The target is a pyridoxal-5'-phosphate phosphatase (Alphaproteobacterial type) from Salinispira pacifica: MSSEISRRITLFVSEFLGVDIDEAGDLRRSGFLQYGTTLKWLEREKNFQDIESYLDVVHPPDVERFLPELPELKEMLRQLPMDKYILTNSTMEHSMRILEFYGIADCFRGIFDIRGNGMEGKPHQSAYARVLHAVGKNPGDILFMDDVHGYLDGFSSLGGRCLLIDQQMSHPAPLHPRIPGILDLPAFLFPSE

The starting design is a 63-residue minibinder: MSDEERAEVEAFERRMRRGLEASADEDPDSPAARLRRELFEIQVRSKGRKGFSNPSDLPPLLV

The predicted pose of the binder on its target:
């Protein structure tokens, strides 16, 4: 899923700026590092305003083509007694397609999408502040899991607890503990089992 | 909270406590060991009703 979205973003940037795919990729990576999201970079540096067209193009509607089967996922989430939430730089609609594909929508008490925060996403502090306000907790009472290291760094800077999802275990110097995937969370929590 | 829910929370806490005891040969200053202890303290303090999760295979899903 993330590589398909990344491919669609790079193609969008190529067409919007009139540059080839390799140059679009380089510009996008630099913009992402500086602004936290490609969309924020396009808004701030390229005067891009057609946000809804961007969101429609970059999120594939046929999510099942890009999602692995995870038959254990629902039961694993059900056995975790803590409240669970989603904070996403994507849309509510895209998030719901994924949750419905896995049958796990009822495992989460809330979804905090990009529209609900004025299109300002992770790693901007306002994205975390919105979640913390809604949950009514300090950052130190929350475990945040994400596959983008910089998004964890943003939450960690508030004193939050972070766990990196590193599917290939390939990050060269992680500043946070890591697991390969969400299904590895029980083994992390219960190493004696 | 129902009696069944309370029992599930208490069972989860016991599993976490056993995990901390069983990993005694782990470096106590390692980031993983520290996080596991902090998560146990959060769980005990909150009785299991506060926290984030993010399924890793659901990009761009994050919490």
């Amino acid at each position: 899923m993330s590589s398909e979205i990344s491919r669609r973003i790079t193609l969008f940037v190529s067409e919007f700026l009139g540059v080839d795919i390799d140059e679009a990729g380089d510009l996008r990576r630099s913009g992402f590092l500086q602004y936290g999201t490609t969309l924020k970079w396009l808004e701030r540096e390229k005067n891009f305003q057609d946000i809804e067209s961007y969101l429609d193009v970059v999120h594939p509607p046929d999510v099942e083509r890009f999602l692995p089967e995870l038959p254990e996922l629902k039961e694993m989430l059900r056995q975790l007694p803590m409240d669970k939430y989603i904070l996403t730089n994507s849309t509510m609609e895209h998030s719901m397609r994924i949750l419905e594909f896995y049958g796990i929508a009822d495992c989460f008490r809330g979804i905090f999408d990009i529209r609900g925060n004025g299109m300002e996403g992770k790693p901007h502090q306002s994205a975390y502040a919105r979640v913390l306000h809604a949950v009514g907790k300090n950052p130190g009472d929350i475990l945040f899991m994400d596959d983008v290291h910089g998004y964890l760094d943003g939450f960690s800077s508030l004193g939050g607890r972070c766990l990196l999802i590193d599917q290939q275990m390939s990050h060269p110097a992680p500043l946070h503990p890591r697991i390969p995937g969400i299904l590895d969370l029980p083994a992390f929590l219960f190493p004696s089992e | 909270m129902s009696d069944e829910e309370r029992a599930e929370v208490e069972a989860f806490e016991r599993r976490m406590r056993r995990g901390l005891e069983a990993s005694a040969d782990e470096d106590p200053d390692s980031p993983a060991a520290r996080l596991r202890r902090e998560l146990f303290e959060i769980q005990v303090r909150s009785k299991g009703r506060k926290g984030f999760s993010n399924p890793s295979d659901l990009p761009p899903l994050l919490v």

The binder's first helix lies against target residues L80 to M82 and F190, and its second covers L143, L163 and F188, beside the charged D141 and R161. A loop and a short strand follow. Below, positions up to 63 are the binder's and higher numbers are the target's. All structures and binding effects are computed rather than measured, and may be mistaken.

Round 1 makes two substitutions, I to M at position 42 and L to A at position 58, and the calculation disfavors them. In the second helix, M42 reaches beyond D141 to I142 and R161, while A58 in the loop meets M82. The pose moves and F12 loses L80, so the added contacts may come at a cost elsewhere.

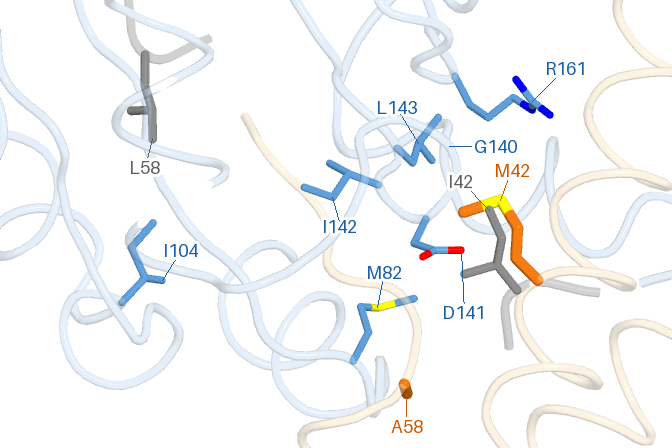
I to M at 42 and L to A at 58 near target M82, D141 and R161, with old side chains gray, new ones orange and target residues blue. In every panel, a dashed line is a polar contact in that particular model; the description keeps to bonds found in a majority of the models.

Round 2 tries D to T at position 57 and L to Y at position 62, leaving predicted stability about level. T57 finds K137, and the strand residue trades F144 for D147 as the binder shifts. The starting design remains the current lead.

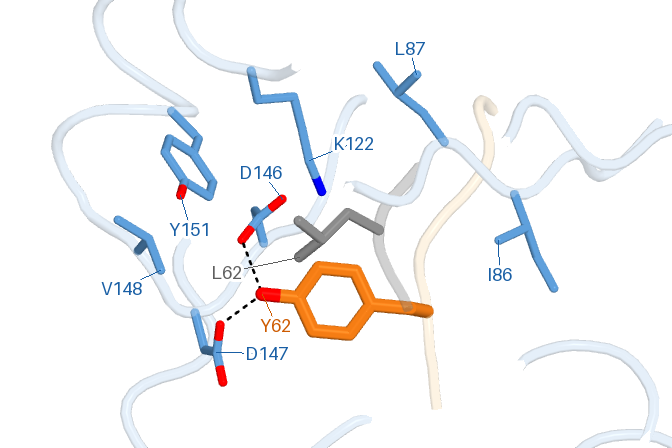
L to Y at 62, with target I86, L87 and D147.

In round 3, F to S at position 12 and F to Y at position 52 are predicted to destabilize the complex severely. No reliable pose emerges. F12 had nestled among L80, P81, M82 and F190, whereas F52 only grazed D83, so replacing the first ring with a small polar group is the likelier cause.

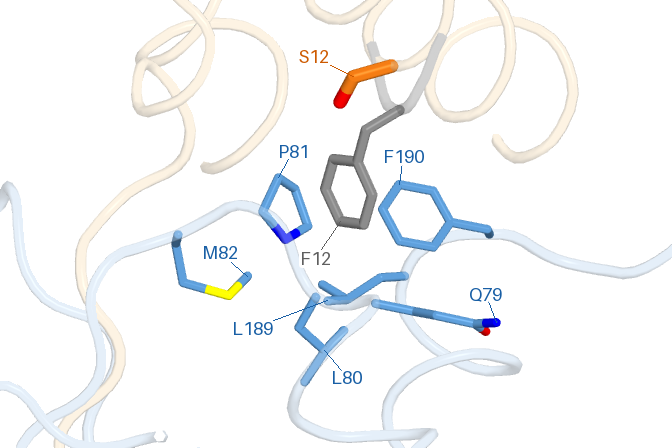
F to S at 12, with target L80, P81, M82 and F190.

Round 4 brings P to D at position 31 and L to F at position 39, which are disfavored by the calculation. The binder's placement becomes uncertain. P31 had rested on P177 and L39 on L143, and either a charge or a bulkier ring could upset these nonpolar contacts.

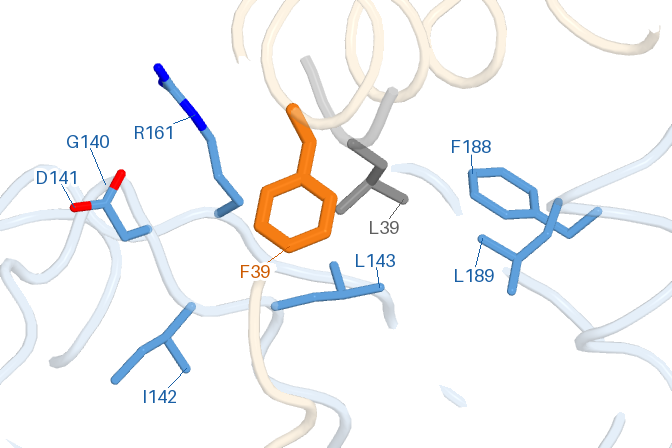
L to F at 39, with target L143, F188 and L189.

For round 5, L to W at position 35 and I to K at position 42 are strongly disfavored, with no dependable pose. L35 had fitted among L143, R161, L163, P177 and F188, where tryptophan may be too large. Lysine might pair with D141, but R161 nearby could repel it.

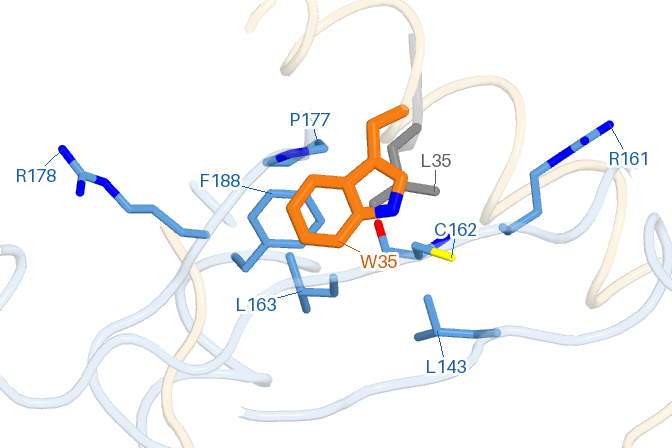
L to W at 35, overlaid on the earlier pose, with target L143, L163 and F188.

Round 6 introduces L to V at position 61 and V to I at position 63, and these are predicted to stabilize the complex. Both positions had only brushed the target. In the shifted pose, V61 forms backbone hydrogen bonds with D83 and Y85 and touches M82 and M145, while I63 bonds to the backbone of Y85 and L87 and meets F108. P60 gains D83, and F12 and M16 gain L189. The binder's tail now pairs with a target strand, plausibly helped by having beta-branched residues at both positions. This becomes the current lead.

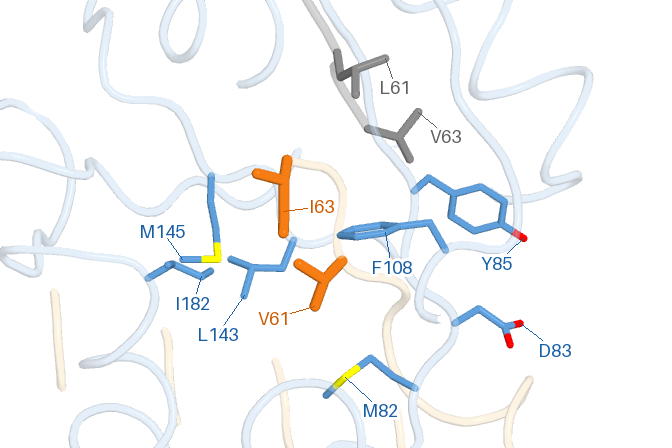
L to V at 61 and V to I at 63, the old binder overlaid on the new pose, with target M82, Y85 and F108.

In round 7, the calculation heavily disfavors I to A at position 42 with L to Y at position 58. The pose is unresolved. Alanine may be too short to keep I42's contact with D141, and tyrosine may crowd P81 and M82, where L58 sits in the current lead.

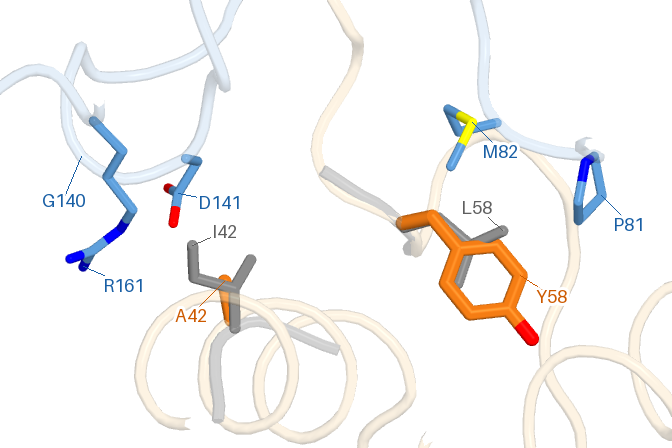
I to A at 42 and L to Y at 58, with target P81, M82 and D141.

Round 8, V to F at position 9 and P to V at position 60, gives a large predicted destabilization. F9 leans on P81. V60 trades D83 for V135 and adds a backbone hydrogen bond with D141, while V61 exchanges M145 for K84 and L62 gains I142. These contacts do not explain the outcome.

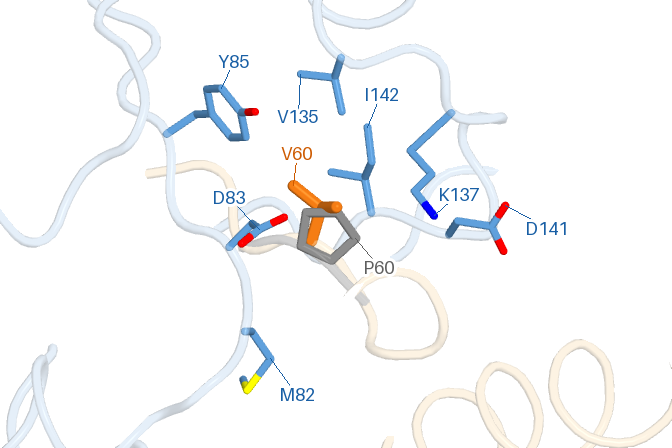
P to V at 60, with target Y85, V135, K137 and D141.

Round 9 combines R to K at position 15 with P to I at position 59, and is strongly disfavored. K15 keeps the contact with F190, and I59 reaches I142 where proline only skimmed M82 and D141. Proline's rigidity just before the strand may matter, though the contacts show no clear cause.

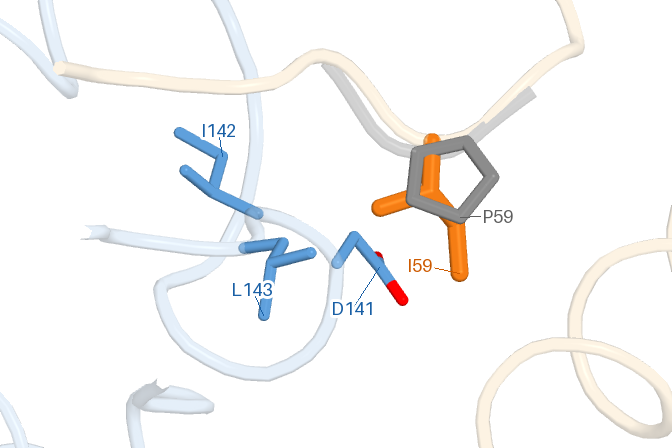
P to I at 59, with target D141, I142 and L143.

With E to P at position 38 and L to A at position 58, round 10 is predicted to destabilize the complex greatly. The binder cannot be placed with confidence. Proline cannot keep E38's salt bridge with R161 and tends to break helices, while alanine offers P81 and M82 less surface.

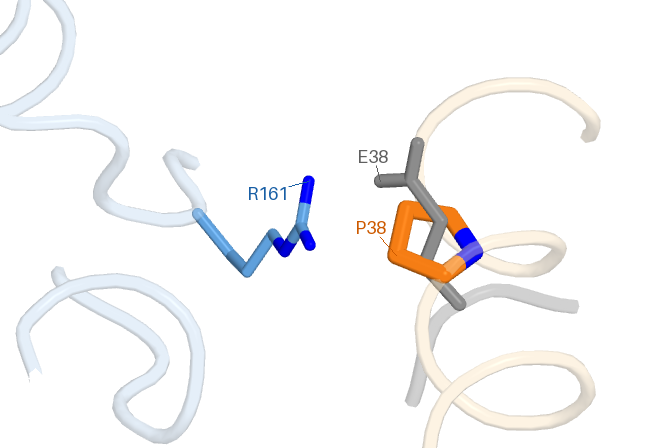
E to P at 38, overlaid on the earlier pose, with target R161.

Round 11 tests E to S at position 8 and P to A at position 60, a pair the calculation favors. S8 stays at the fringe, near Q79 and P81. A60 keeps Y85, K137 and the backbone bond with L143, and adds one with D141, consistent with gaining the amide hydrogen that proline lacks. F12 loses L189, and the neighboring strand residues rearrange as in round 8. Valine made the same new bond there, so the bond alone is no guarantee: alanine's size or the accompanying substitutions may account for the difference. This is now the current lead.

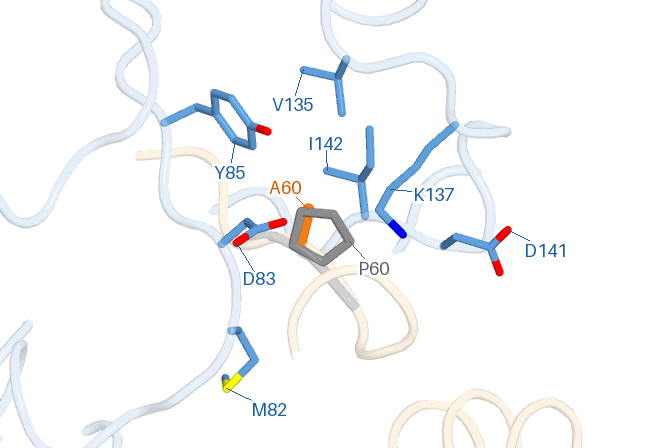
P to A at 60, with target Y85, K137 and D141.

In round 12, M to T at position 16 and I to L at position 42 sharply lower the predicted stability. The short, polar threonine hardly reaches L189 and F190, which methionine covered. L42 keeps D141, but L39 loses L143, suggesting weaker packing along both helices.

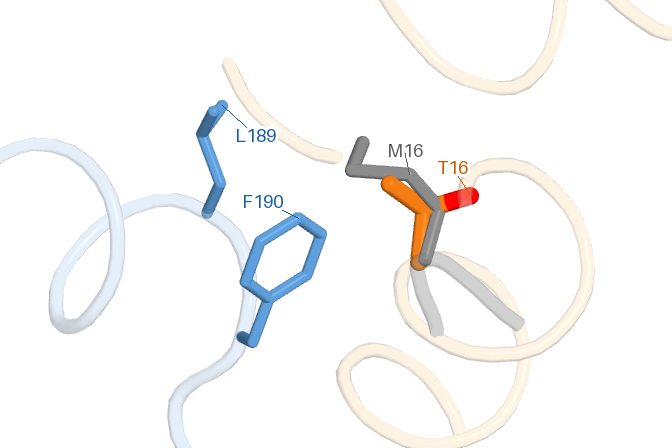
M to T at 16, with target L189 and F190.

Round 13 pairs M to A at position 16 with V to M at position 61, and the calculation disfavors the result. M61 keeps its backbone bonds and extends to L80, M145 and L185. However, A16 retains only F190, I42 loses D141 and L62 loses I86, so the longer side chain may displace other contacts.

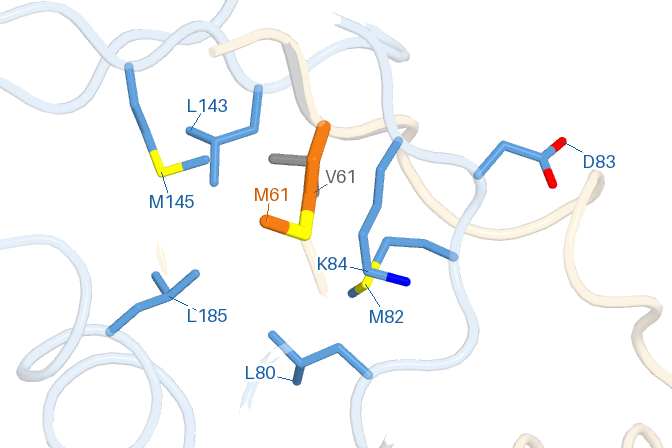
V to M at 61, with target L80, M82, M145 and L185.

Round 14's G to Y at position 19 and P to F at position 59 are predicted to be highly destabilizing. Y19 settles on P191, F59 on M82 and L143, and R36 gains L189. Meanwhile M16 loses L189 and A22 loses S192, as though the new rings nudge the first helix away.

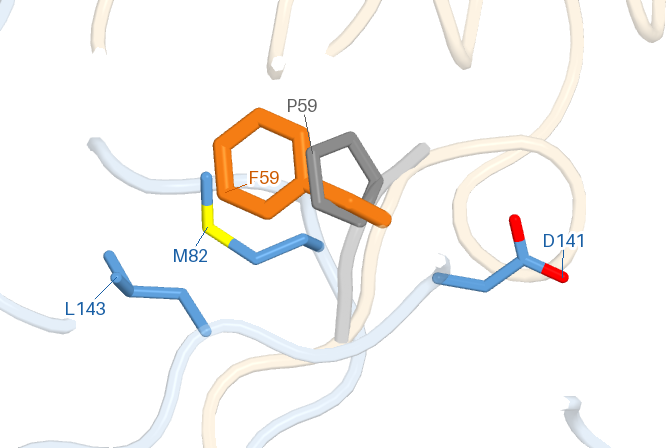
P to F at 59, with target M82, D141 and L143.

The calculation also strongly disfavors round 15, P to Y at position 55 and P to I at position 59. Y55 makes no lasting contact and I59 only grazes Y85. As the pose shifts, F12 gains L189 and V61 gains I86, but R15 leaves E193, M16 leaves L189, and S56 loses its backbone bond to K137. The prolines may have held the loop in shape.

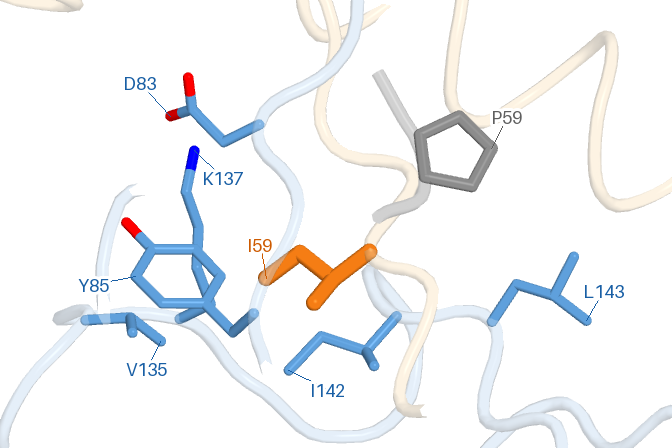
P to I at 59, the old binder overlaid on the new pose, with target Y85, K137 and I142.

In round 16, S to M at position 8 and Q to A at position 43 are predicted to stabilize the complex. M8 lies against Q79 and P81, which serine scarcely reached, although M16 loses L189. Position 43 makes no steady contact before or after, but alanine could support the helix, so neither substitution takes sole credit. Both are carried forward.

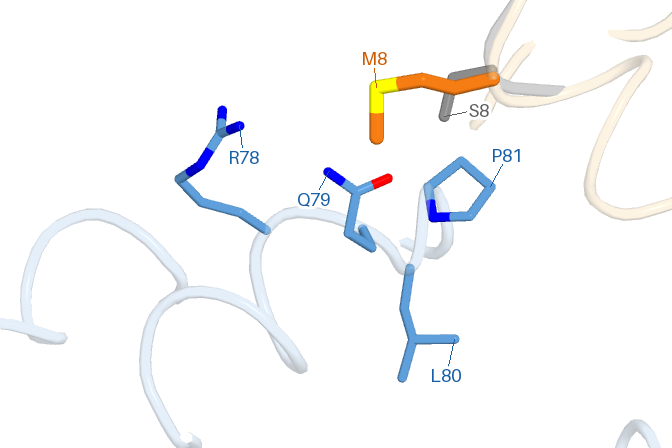
S to M at 8, with target Q79 and P81.

This current lead is the best design overall, carrying M8, A43, A60, V61 and I63. It has a confidently modelled interface and is predicted to bind far better than the start: MSDEERAMVEAFERRMRRGLEASADEDPDSPAARLRRELFEIAVRSKGRKGFSNPSDLPAVLI

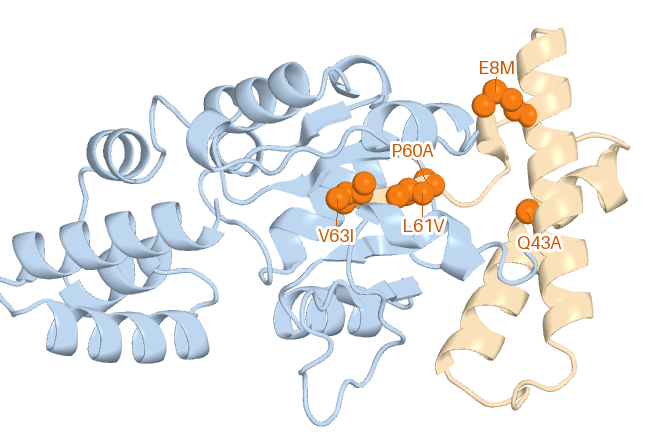
The final complex, target pale blue and binder pale orange, with side chains that differ from the start as orange spheres.

For this target, the predictions favor a strand at positions 60 to 63 that hydrogen-bonds to the backbone of D83, Y85 and L87 on one side and D141, L143 and M145 on the other. Alanine suits 60, beta-branched residues suit 61 and 63, and L62 supplies nonpolar packing. They also favor hydrophobic side chains around P81, M82 and F190, provided by M8, F12, M16 and L58, and leucines at 35 and 39 against L143. I42 stays beside D141, and salt bridges join R15 to E193, E38 to R161 and R45 to D141.

Substitutions came in pairs, so individual warnings are tentative. Still, the predictions argue against shrinking 12 or 16, putting large rings at 35, 39 or 58, placing proline within the second helix, and replacing I42 or P59. Extra side-chain contacts alone are a poor guide to predicted stability.